A tryptophan, the only one in the sequence, lies among phenylalanines and a tyrosine at the binding site of this KTSC domain-containing protein from Sphingobacterium. The binder is an 82-residue helical miniprotein. All structures and binding outcomes here are computational predictions, and none has been measured.

Target: MMNFNRKFEHTVDGKQILFDVTYDPSTHHFQVLENGQEVGYLLKFDMTQRVWSTEGTVEPALPAEELALLVQKNFGHFV

Starting design: SNPAASVLLFRMSIYAENIEELKEELEEEGGKSEELKEKIREVFKMLREAFKELIEVEKKYKSDEELEERKREFKEMMKALQ

Binder helix 1 makes most of the initial contacts, while helix 2 reaches target M2 and P25. Each mutant is compared with the parent, the best design so far, which is initially the starting design.

## R11→I/E21→S

This pair is predicted to destabilize the complex. Binder position 11 moves from target H28 to F45, and position 21 trades its salt bridge with target R6 for contacts with M2 and F4. The pose shifts and binder E17 also loses its bridge to R6, so the new contacts apparently fail to compensate.

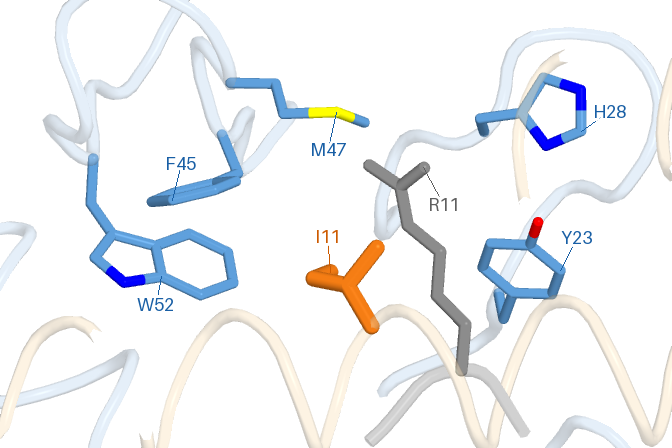
R11→I near target H28 and F45, with the old side chain gray, the new one orange and target residues blue. The close-ups each come from a single predicted structure, whose polar contacts are dashed; the discussion ignores those that don't recur across predictions.

## R11→A/E20→T

Strong destabilization is predicted for this mutant, which cannot be placed reliably on the target. In the parent, binder R11 rests against target H28 and E20 has no stable contact. Shortening R11 is the likelier cause, although the pair does not isolate it.

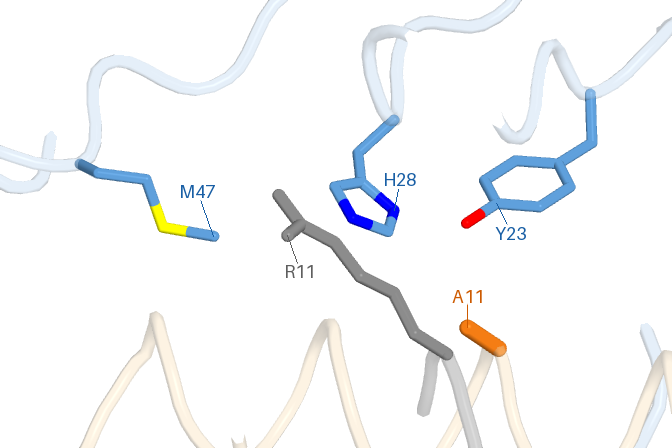
R11→A with target Y23, H28 and M47.

## R11→Q

Alone, R11→Q is predicted to destabilize the complex greatly. Again no reliable pose emerges. Glutamine is polar but shorter and uncharged, suggesting that arginine's reach or charge matters beside target H28.

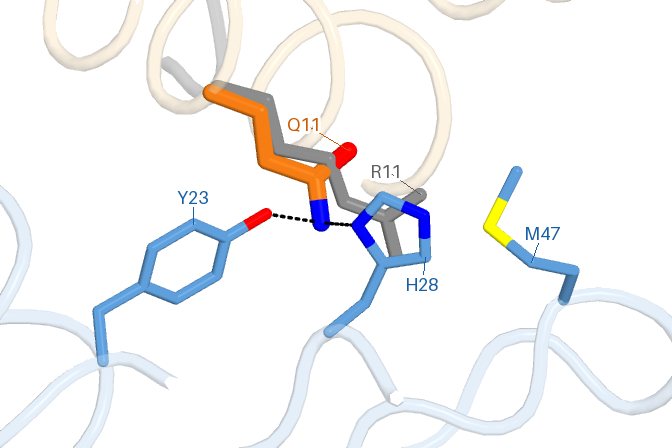
R11→Q with target Y23, H28 and M47.

## E17→S

Predicted stability is essentially unchanged by E17→S. Binder E17 forms a salt bridge with target R6 and touches H77, whereas serine only grazes R6. That bridge appears dispensable, perhaps because binder E21 also pairs with R6.

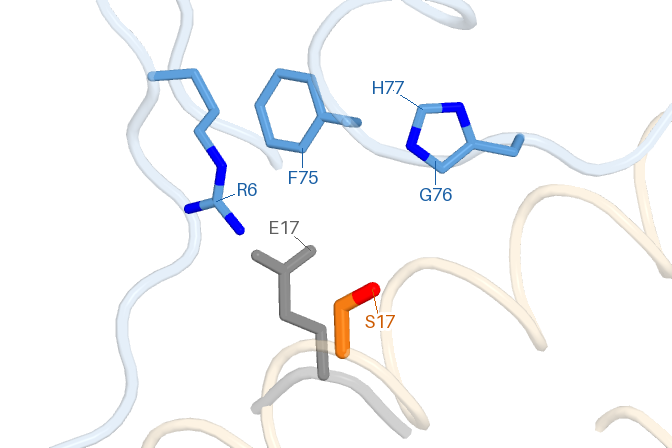
E17→S with target R6, F75, G76 and H77.

## F10→Y/E21→A

Together these changes are predicted to destabilize the complex severely. Binder F10 sits among target F30, V71, Q72 and F75. Tyrosine keeps most of these contacts, adds G76 and hydrogen-bonds to the V71 backbone, while alanine at 21 loses the bridge to target R6. The cost could come from crowding a hydroxyl into a largely nonpolar pocket, from the lost bridge, or from both.

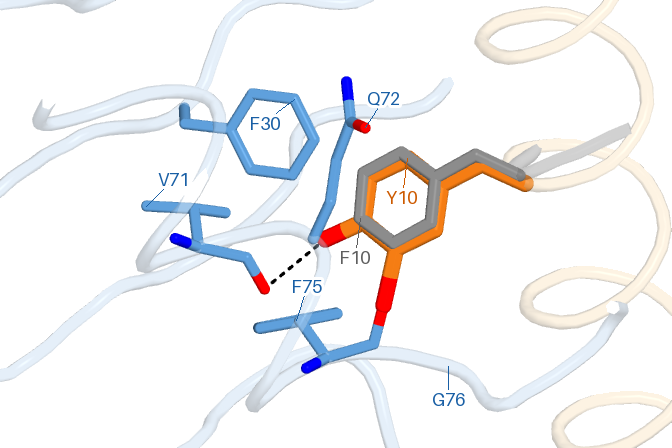
F10→Y with target F30, V71, Q72, F75 and G76.

## S13→V

S13→V is expected to destabilize the complex. Binder S13 lightly brushes target G76, H77 and F78, and valine presses more fully against G76 and F78. The contacts do not explain the loss, though a β-branched residue may suit the helix or this narrow spot poorly.

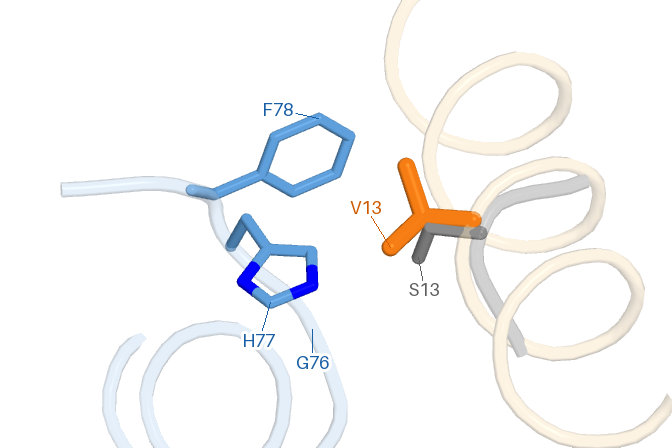
S13→V with target G76, H77 and F78.

## E42→D/M46→E

The prediction for this pair is a less stable complex. Binder position 42 loses a marginal contact with target M2, and position 46 nearly lets go of target P25, although binder P3 gains target R50. A carboxylate is plausibly a poorer partner than methionine for the proline ring.

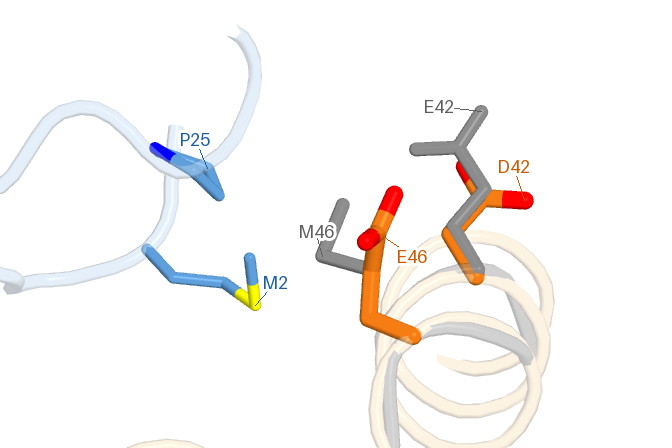
M46→E and E42→D with target M2 and P25.

## A4→V

A4→V is predicted to stabilize the complex. Alanine hardly reaches target F45, M47 and R50, but valine contacts all three, probably filling nonpolar space at the start of helix 1. Binder P3 also gains target R50, and E17 gains G76. This mutant becomes the parent.

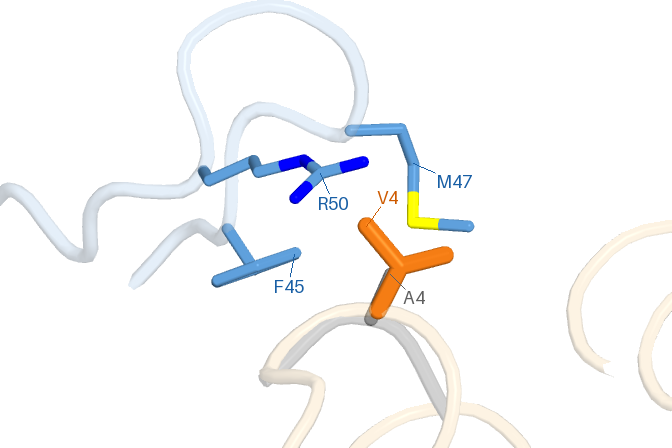
A4→V with target F45, M47 and R50.

## L8→Y

This change leaves predicted stability about the same. Leucine and tyrosine both lie against target M47, so the ring finds no new partner. Binder V7 exchanges target W52 for M47 and A16 gains F78, with no evident net benefit.

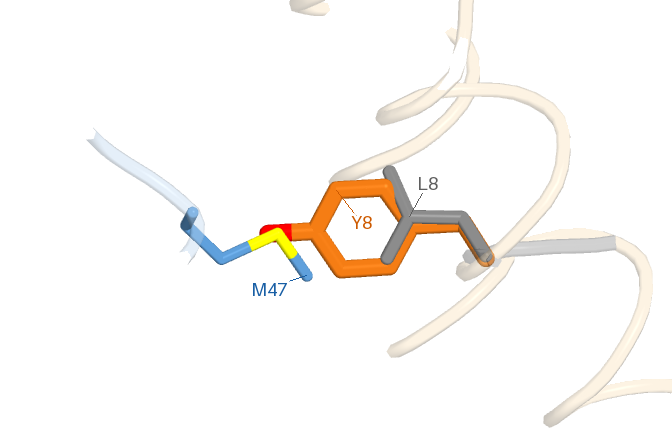
L8→Y with target M47.

## E17→N/K39→Q

Combined, these changes are predicted to stabilize the complex. Binder position 17 gives up its bridge to target R6 and its hydrogen bond and packing with G76, bonding instead to the F75 backbone. Binder Q39 keeps lysine's contacts with target M1 and M2 and adds hydrogen bonds to their backbones, while P3 loses target F45. Neutral amides suit exposed backbone groups, but neither change can be credited alone. Both join V4 in the parent.

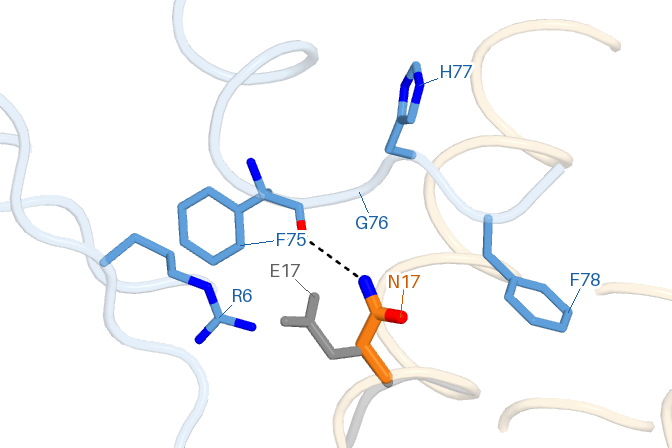
E17→N with target R6, F75, G76, H77 and F78.

## R11→Y/V43→T

A large loss of stability is predicted here. Binder Y11 retains target H28 and adds Y23 and F30, while the more polar T43 loses valine's contact with target M2. The result fits a preference for arginine at 11, but the change at 43 may share the cost.

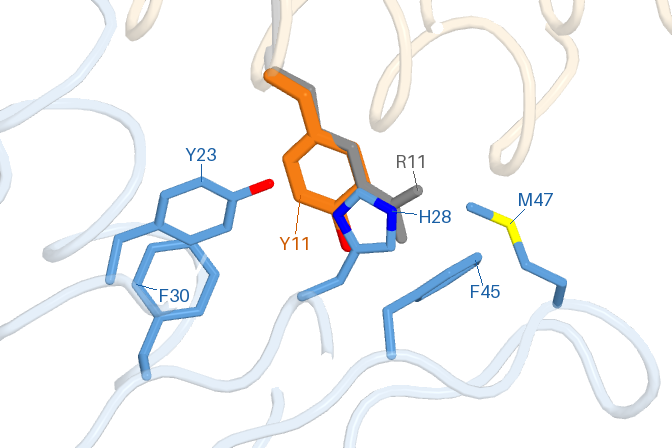
R11→Y with target Y23, H28, F30, F45 and M47.

## V7→M/L9→Y

This mutant is predicted to destabilize the complex. Binder M7 keeps valine's contacts with target F45 and W52 and adds M47, while position 9 has no persistent target contact before or after. The contacts offer no clear explanation, though compact valine may fit better than flexible methionine.

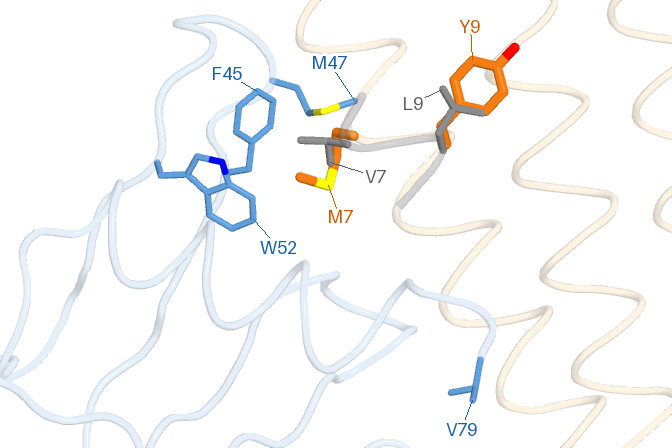
V7→M and L9→Y with target F45, M47 and W52.

## N18→A

N18→A has little effect on predicted stability. The binder loses a hydrogen bond to the backbone of target N3 but still touches F4, so that bond seems to contribute little.

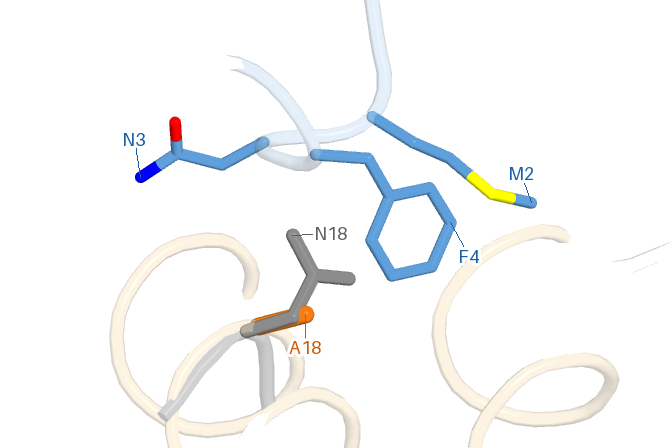
N18→A with target M2, N3 and F4.

## F10→I/Q39→R

These changes are predicted to destabilize the complex sharply. Binder I10 retains only target Q72, losing F30, V71, F75 and G76, and R39 loses the backbone bonds to target M1 and M2. Elsewhere, the binder gains contacts with target F45 and Y23, but L8 leaves target M47 and M46 leaves P25. Both the underfilled pocket and the missing bonds could contribute.

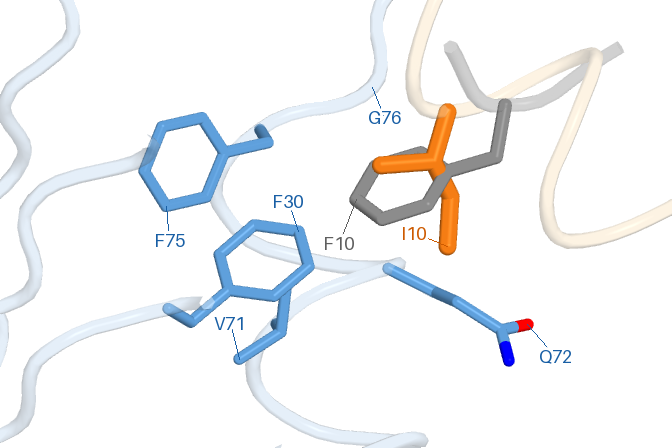
F10→I with target F30, V71, Q72, F75 and G76.

## K60→G

The computed effect of K60→G is neutral. Neither residue at this helix 2 position engages the target. Binder V4 regains target F45 and M77 loses F78, with no apparent net effect.

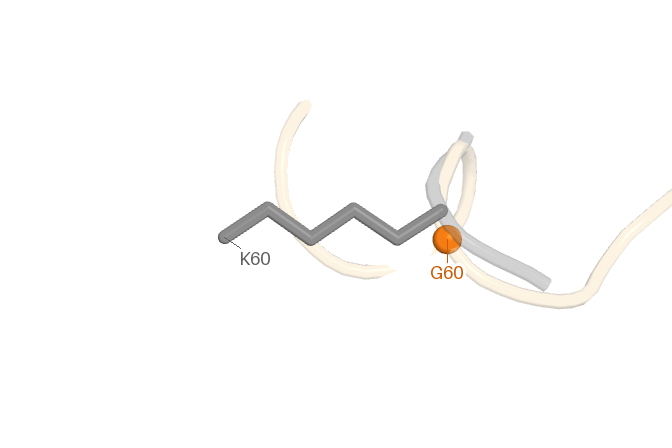
K60→G, with no target residue close enough to be drawn.

## V4→E

V4→E is predicted to destabilize the complex. Glutamate keeps the contacts with target M47 and R50 and adds a salt bridge to R50, while binder P3 gains target F45 and M77 loses F78. Since valine outperforms both alanine and glutamate, nonpolar bulk probably matters more here than charge pairing.

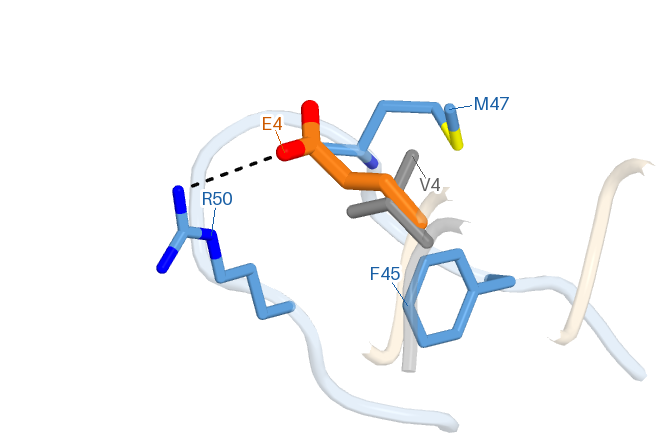
V4→E with target F45, M47 and R50.

## N17→R/L36→M

Predicted stability holds roughly steady with this pair. Binder R17 preserves the bond to the target F75 backbone and contacts R6 and H77, although it brings a like charge near R6. Binder position 36 loses a faint contact with target M1, and M77 loses F78. The added contacts may offset the repulsion.

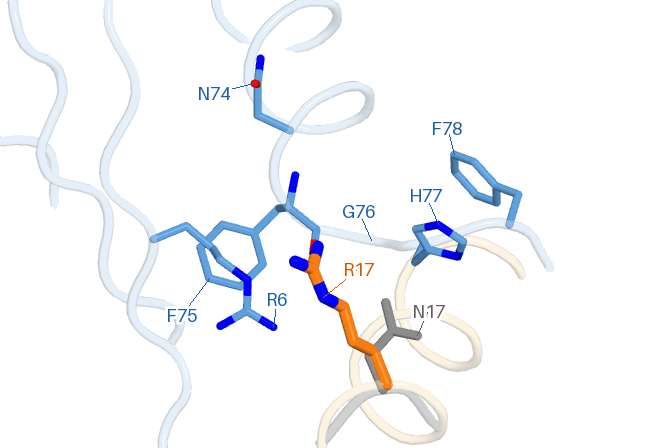
N17→R with target R6, F75 and H77.

## I14→W/L36→A

This mutant is predicted to destabilize the complex greatly. Binder I14 nestles among target F4, Y23, F30 and F75, and tryptophan loses F30 while extending to M2 and N3. Binder F10 loses target V71, and Y15 loses F4 and switches its hydrogen bond from Y23 to H28. Since binder L36 gives up only a faint contact with target M1, an oversized ring at 14 is the likelier cause.

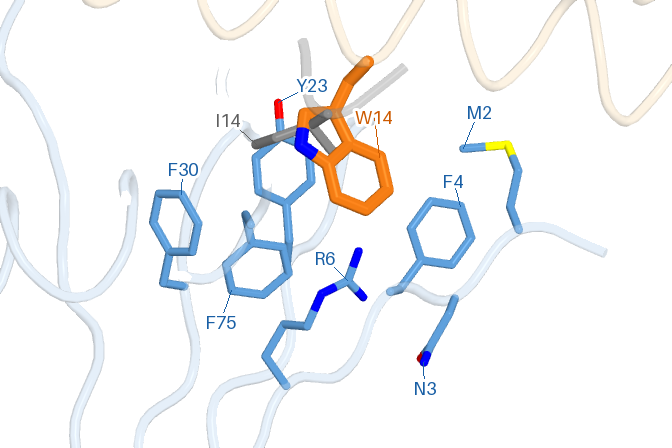
I14→W with target M2, N3, F4, Y23, F30 and F75.

## Final design and target preferences

The best design carries A4→V/E17→N/K39→Q. Its interface is modelled with confidence, and the complex is predicted to be far more stable than at the start.

Final design: SNPVASVLLFRMSIYANNIEELKEELEEEGGKSEELKEQIREVFKMLREAFKELIEVEKKYKSDEELEERKREFKEMMKALQ

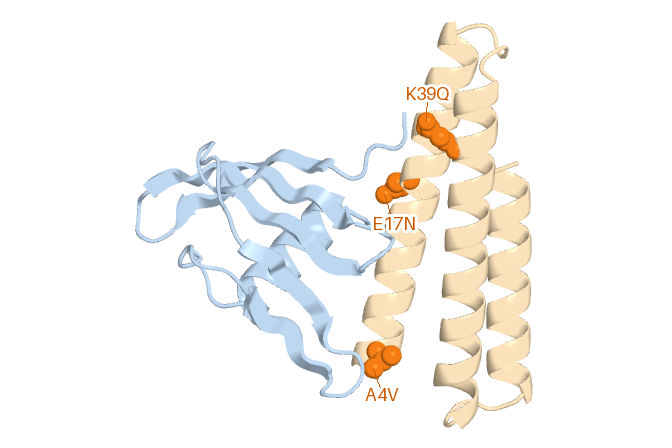
The final complex, with the target pale blue, the binder pale orange and side chains that differ from the start as orange spheres.

The predictions favor a helix that fits closely against the target's aromatic surface. Binder F10 fills the pocket by target F30, V71 and F75, with I14 beside it and Y15 against target F4 and Y23. Arginine is preferred at binder position 11, beside target H28. Compact nonpolar residues suit binder positions 4 and 7, near target F45, M47, R50 and W52.

Around this core, the predictions favor the amide pair N17 and Q39, which bond to the target backbone. They also support keeping binder E21 by target R6, V43 by M2 and M46 by P25, although each of those three is changed only in pairs. Binder positions 8, 17, 18 and 60 tolerate the substitutions tried.

Changes to avoid, on these predictions, are glutamine at binder position 11, valine at 13 and glutamate at 4. Paired changes also argue against other replacements at 11, tyrosine or isoleucine at 10, and tryptophan at 14. Extra contacts or a new salt bridge do not by themselves improve predicted binding.